The surface this nanobody covered on its target, an ABM domain-containing protein, was part helix and part sheet. It ran from a helical stretch carrying both charged and nonpolar side chains, through a short loop, and onto the neighboring strands. All structures here were computed, and every verdict on binding is a prediction drawn from a modeled interface, with nothing measured.

Target sequence: MIRIRGELVCADAAESDAVDHHLPEHAERTRAEPGCLAFEVVPTADPLVWRVDELFRDDDAVGAHRERMDGSAWARATAGIERRYAQVVTEAETG

Starting nanobody: EVQLVESGGGLVKPGGSLRLSCAASGRDFSFLDLAWFRQAPGKEREFVSAIYVLGKTKYADSVKGRFTISRDNAKNSLYLQMNSLRAEDTAVYYCAAADIGYNGENENFVRYWGQGTLVTVSS

Modelled complex:
């Protein structure tokens, strides 16, 4: 499994508003991907910072997500927003 | 902010080799998908090779078997070893970085570009 954790660090309210505006559709489409096991983008105490936590089945699933995003409104609206990733790892799932 | 600086370009004879380097400054390079693009005179910029955060690599068909991409996260560096160079490899080569989840093979989603380094393959 591939775990991706980090933050979207918006430069201003306009970037944060773009995240808020496009997130519902982006989350719905991402969670519908067969290889997406978990997807979460949530606000933090800082109004410009969003916490990201994503889990994909394998590297091919990340590749499929990358391809789906290529033409999406989410990708166009958020491509300029800074990402501060804390973790990108291969995980063996343990309960 | 990430700044990318390429080096290692130059003049080389057909059949020769060059190693390109790209050094990053600023934020941690280790969380970015990395790529090389090139632009020959009069042509559109084209994808050459990518190396993803978890180490998977991809190559354009025209360079497969001749070029090797690698990264050294401890040194914040990206490399392209170019062997068996041909005249058609002559181009300005660009270091590129994209956030995970974006298609870094599509130049419209590259977040950071280097300035380019010229490779000339000529007798």

Residues are numbered sequentially along each chain, without an antibody numbering scheme. At the start, the binder's CDR1 and CDR2 loops touched the target's strands and the helix bearing Arg66, while CDR3 reached target residues from Arg66 to Val88. Each mutant was made from, and compared with, the best design so far, called the baseline.

The first mutant, G101H in CDR3, was a predicted improvement on the baseline. The binder's glycine had only grazed the target's His65, Arg66 and Met69. Histidine reached between helix and sheet, resting against target Glu54, Phe56, His65 and Met69 and hydrogen bonding to Glu54. It probably helped by filling space while offering the acid a polar partner. G101H was carried forward.

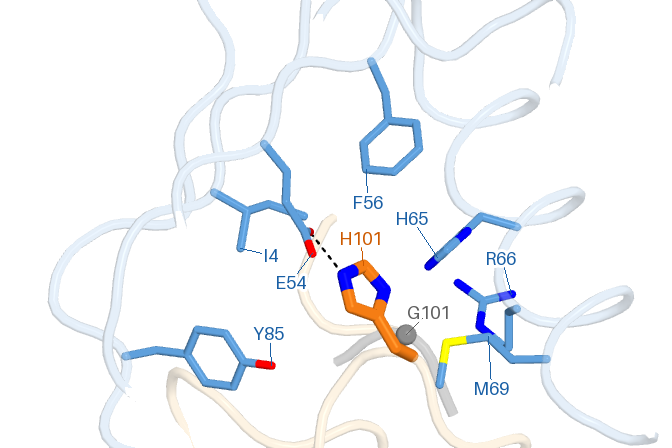
G101H, with the old side chain in gray, the new one in orange, and target residues including Glu54, Phe56, His65 and Met69 in blue. Dashes in these pictures mark polar contacts in a single prediction; the text goes by what most predictions agree on, which may be fewer bonds.

With N106K, also in CDR3, the modeled complex weakened. The binder's asparagine had hydrogen bonded to Asp70 in a target loop, whereas lysine merely lay against it. Opposite charges look attractive on paper, but the longer side chain apparently could not place its tip to replace that bond.

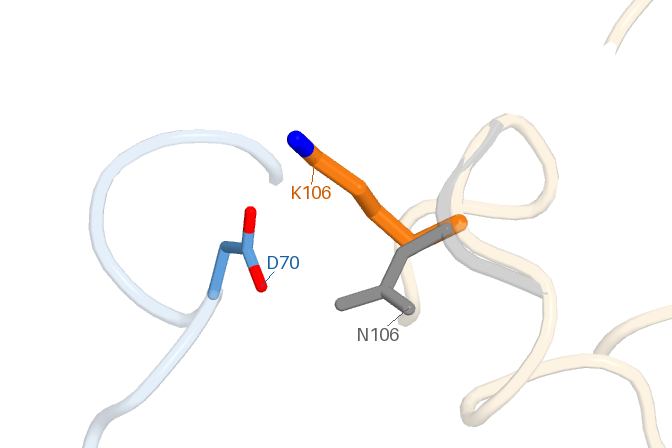
N106K beside target Asp70.

The D33W form, altered in CDR1, was predicted to perform far worse than the baseline. Binder Asp33 had made a salt bridge with the target's Arg66, and with tryptophan there the nanobody could not be placed reliably. Lost charge and added bulk were both plausible causes.

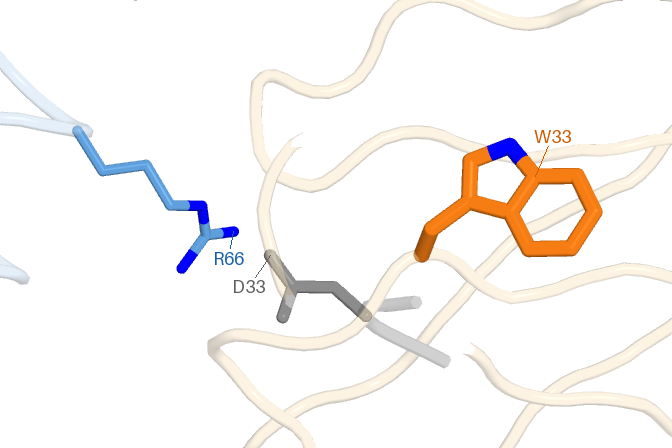
D33W beside target Arg66.

When the binder carried Y102E, its expected affinity fell sharply. This CDR3 tyrosine had nestled against target Met69, Ala75, Ala79 and Arg83, with hydrogen bonds to Thr78 and Arg83. Glutamate yielded no trustworthy complex, perhaps because a charged group was a poor substitute for a ring among largely nonpolar neighbors.

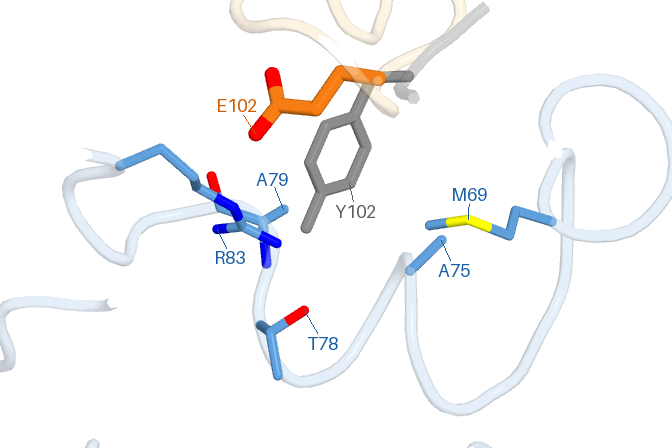
Y102E among target Met69, Ala75, Thr78, Ala79 and Arg83.

The computed affinity of Y102A came out far behind the baseline. Alanine removed the binder's ring and hydroxyl without adding charge, and the binding arrangement was again uncertain. That suggested that losing the tyrosine was damaging in itself.

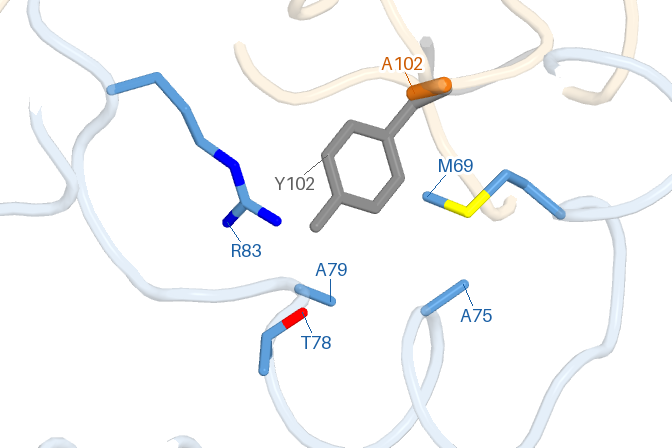
Y102A with target Met69, Ala75, Thr78, Ala79 and Arg83.

N103D, in CDR3, was a predicted step back. The binder's asparagine had leaned on target Asp70, but aspartate only brushed target Arg66, possibly because the acids repelled each other. Elsewhere, binder Asp99 gained a hydrogen bond and packing with target Tyr85, while binder Phe109 lost touch with target Ala79.

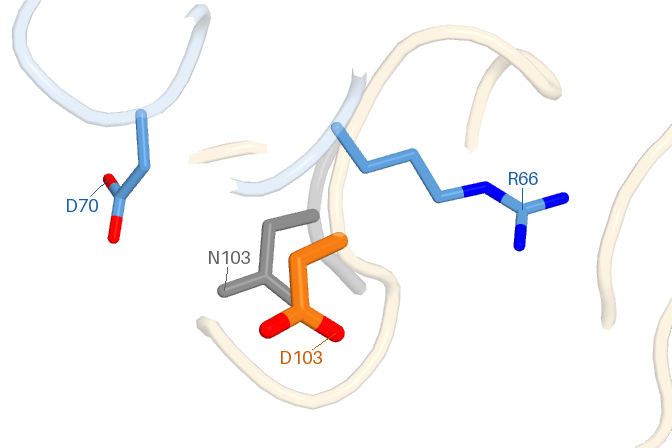
N103D near target Arg66 and Asp70.

Owing to H101L, the modeled complex weakened greatly. Leucine could not supply the hydrogen bond that binder His101 made to target Glu54, and no dependable placement emerged. Since even glycine had allowed a defined complex, this site seemed to care about the shape and polarity of whatever filled it.

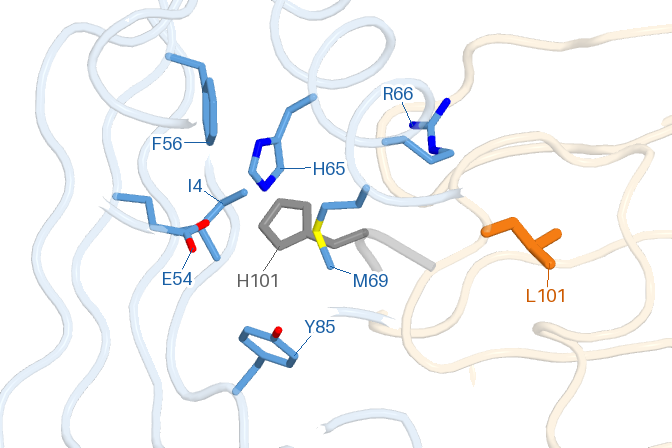
H101L laid onto the earlier design's pose, with target residues including Glu54, Phe56, His65 and Met69.

The Y102H form fared far worse than the baseline in the predictions. Histidine kept a ring at this binder position, but its contacts could not be established. Being shorter and more polar, it probably could not both cover the target's nonpolar patch and reach Thr78 and Arg83 as tyrosine had.

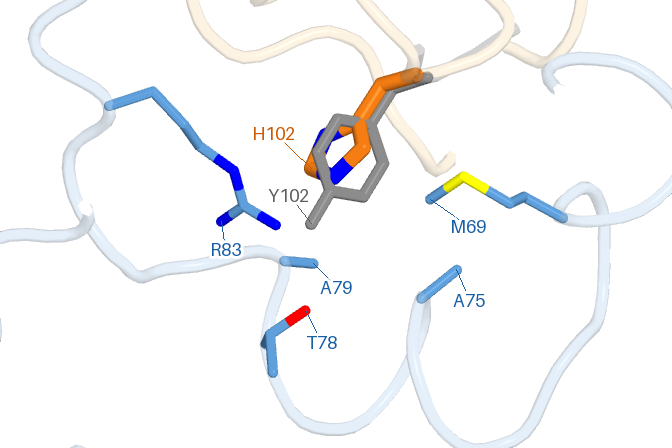
Y102H among target Met69, Ala75, Thr78, Ala79 and Arg83.

With F109V in CDR3, the binder's expected affinity dropped. Phenylalanine had spread over target Asp70, Ala75 and Ala79, while valine made no lasting contact, presumably for lack of reach. The binder's Arg27 also ended up near the like charge of target Arg84.

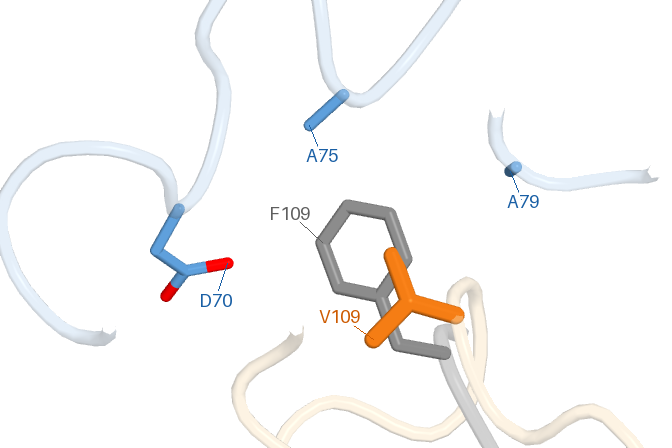
F109V with target Asp70, Ala75 and Ala79.

F31L, in CDR1, came out behind the baseline in predicted affinity. The binder's phenylalanine had lain along a target strand at Tyr85, Ala86 and Val88. Leucine left the docking uncertain, hinting that a greasy side chain was not enough and that the broad, flat ring mattered.

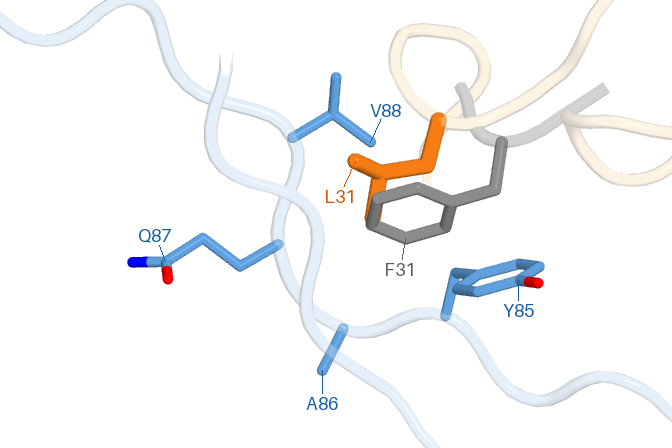
F31L beside target Tyr85, Ala86, Gln87 and Val88.

The CDR3 mutation D99E brought essentially no predicted change. Either acid rested against the target's Arg83, so the extra length seemed to be tolerated. The salt bridge from binder Asp33 to target Arg66 disappeared, and the contacts did not explain why that cost so little. The baseline kept Asp99.

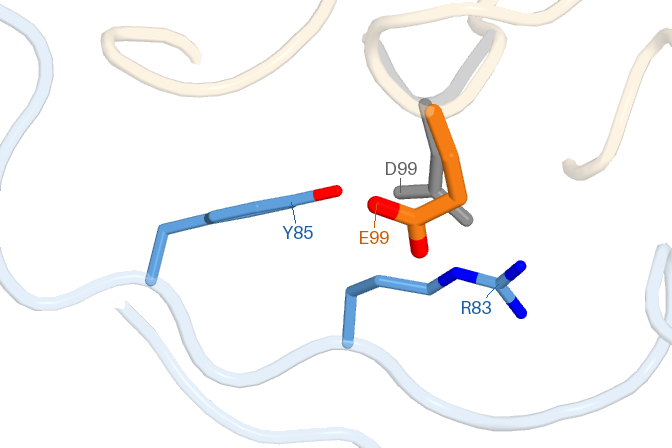
D99E near target Arg83 and Tyr85.

K56H, in CDR2, weakened the computed complex. The binder's lysine had touched target Asp59 and formed a salt bridge with Asp60. Histidine, usually uncharged, hydrogen bonded to Asp59 but gave up the bridge, which looked like a poor trade. Binder Asn103 and Phe109 also lost their respective contacts with target Asp70 and Ala79.

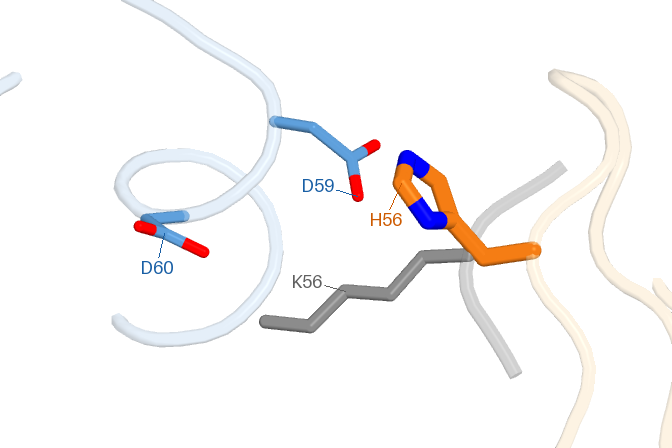
K56H beside target Asp59 and Asp60.

The F31H form was predicted to do worse than the baseline. As with leucine, no reliable arrangement replaced the binder phenylalanine's contacts with target Tyr85, Ala86 and Val88. Together, these mutants suggested that the strand preferred a side chain that was both aromatic and nonpolar.

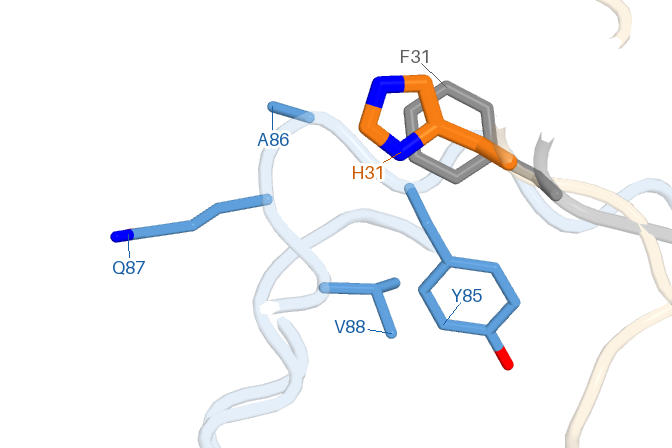
F31H with target Tyr85, Ala86, Gln87 and Val88.

When the binder carried R27W in CDR1, its expected affinity held about steady. Arginine had only skimmed target Arg83 in the baseline, and tryptophan found no consistent partner, so little seemed to be at stake. Binder Asp99 gained a salt bridge to target Arg83 and a hydrogen bond to Tyr85, while binder Leu54 left target Val88. The mutation was not kept.

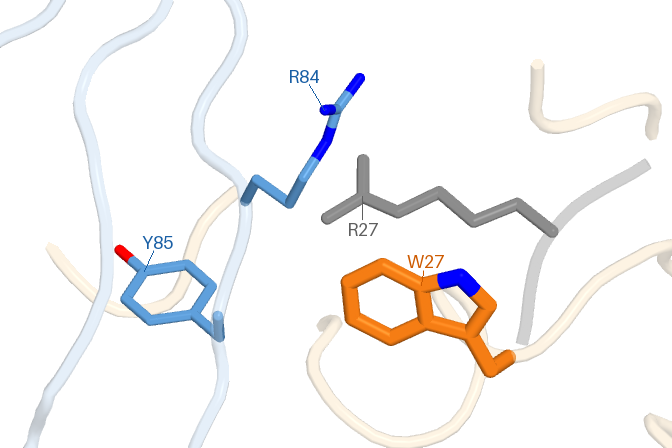
R27W near target Arg84 and Tyr85, with the old binder laid onto the new pose.

The predicted affinity of D33E came out ahead of the baseline. Glutamate preserved the binder's salt bridge to target Arg66, and its extra reach may have eased the geometry. Binder Leu54 gained contact with target Val62, while binder Ile100 and His101 lost packing against target Val88 and Glu54, respectively, so the contacts alone did not settle the cause. D33E joined G101H in the baseline.

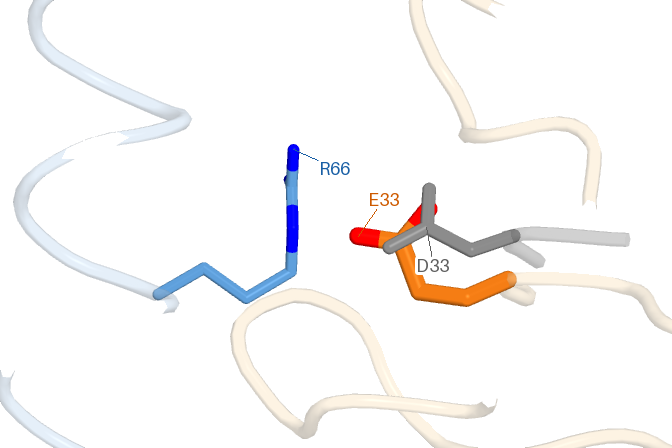
D33E beside target Arg66.

N103D, made on this new baseline, was a large predicted regression. Binder Asn103 had by now formed a hydrogen bond to target Asp70, and aspartate traded it for a glancing contact with target Arg66, again consistent with repulsion between acids. Binder Leu54 and Phe109 lost contacts too, and gains elsewhere, including a backbone hydrogen bond from binder Ile100 to Arg66, did not compensate.

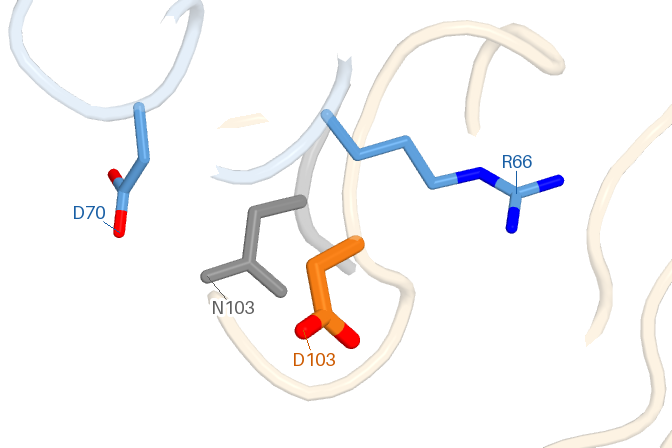
N103D with target Arg66 and Asp70.

With Y102L, the modeled complex weakened. Leucine held on to target Ala75 and Ala79 but lost Met69 and the hydrogen bonds to Thr78 and Arg83, although binder His101 picked up a bond to target Tyr85. Retaining some nonpolar contact may explain why this setback was milder than the others at this position, though the baseline also differed.

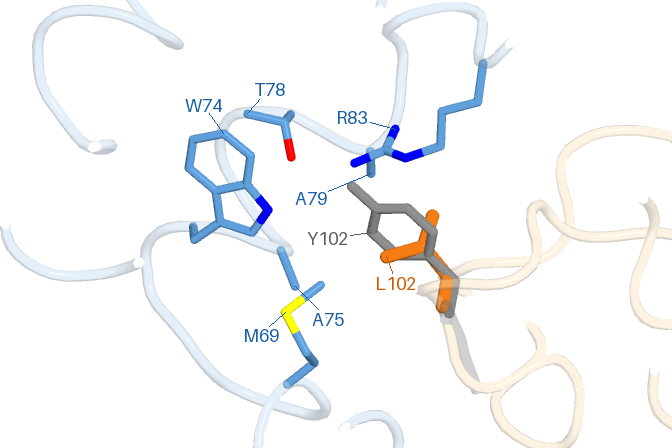
Y102L among target Met69, Trp74, Ala75, Thr78, Ala79 and Arg83.

The L54Q form, changed in CDR2, was computed to perform worse than the baseline. The binder's leucine had sat against target Ile2, Asp59 and Val62. Glutamine kept Asp59 and hydrogen bonded to target Arg66, but that apparently did not repay the loss of the nonpolar partners.

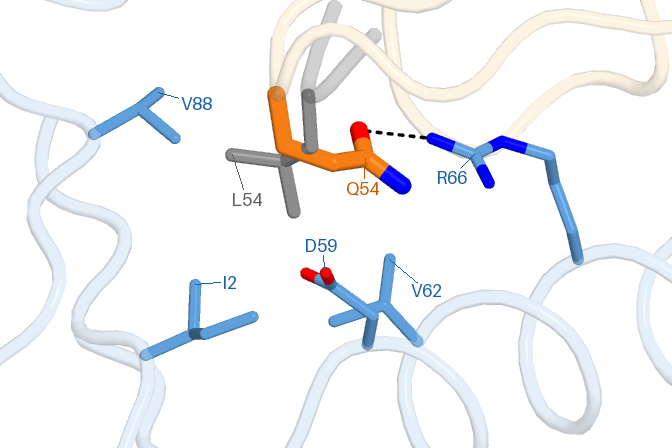
L54Q with target Ile2, Asp59, Val62, Arg66 and Val88.

When the binder carried N103L, its expected affinity rose sharply. Leucine gave up asparagine's hydrogen bond to target Asp70 and only lightly met target Arg66, so its own contacts did not explain the gain. The loop may have settled differently: binder Arg111 gained a salt bridge with target Glu82, and binder Phe109 shifted from target Asp70 to Arg76. Binder Leu54 meanwhile lost target Asp59 and Val62. N103L was kept.

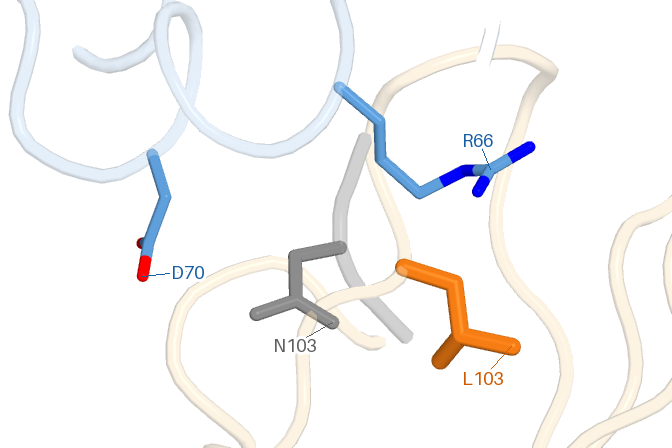
N103L near target Arg66 and Asp70.

The best design overall combined D33E, G101H and N103L. It was predicted to bind far better than the start, with a confidently modeled interface.

Final nanobody: EVQLVESGGGLVKPGGSLRLSCAASGRDFSFLELAWFRQAPGKEREFVSAIYVLGKTKYADSVKGRFTISRDNAKNSLYLQMNSLRAEDTAVYYCAAADIHYLGENENFVRYWGQGTLVTVSS

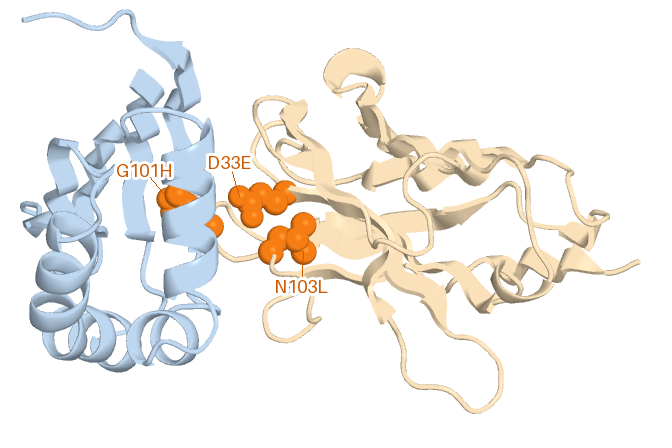
The whole final complex, with the target in pale blue, the binder in pale orange, and the side chains changed by D33E, G101H and N103L as orange spheres.

For this target, the predictions favored a binder anchored by rings. Binder His101 fitted between helix and sheet while bonding to target Glu54, and binder Tyr102 combined nonpolar contact with hydrogen bonds as no tested replacement did. Phenylalanine suited binder position 31, against the target's strand, and position 109, against its helical surface.

Around those anchors, the models preferred an acid at binder position 33, glutamate over aspartate, facing target Arg66, and lysine at 56 facing target Asp60. They also favored leucine at binder positions 54 and 103, and asparagine at 106 to bond with target Asp70. Binder positions 27 and 99 each tolerated the one alternative tried. The changes to avoid were shrinking or replacing the anchoring rings, putting an acid at 103 near target Asp70, making 54 polar, and giving up the charge pairs at 33 and 56.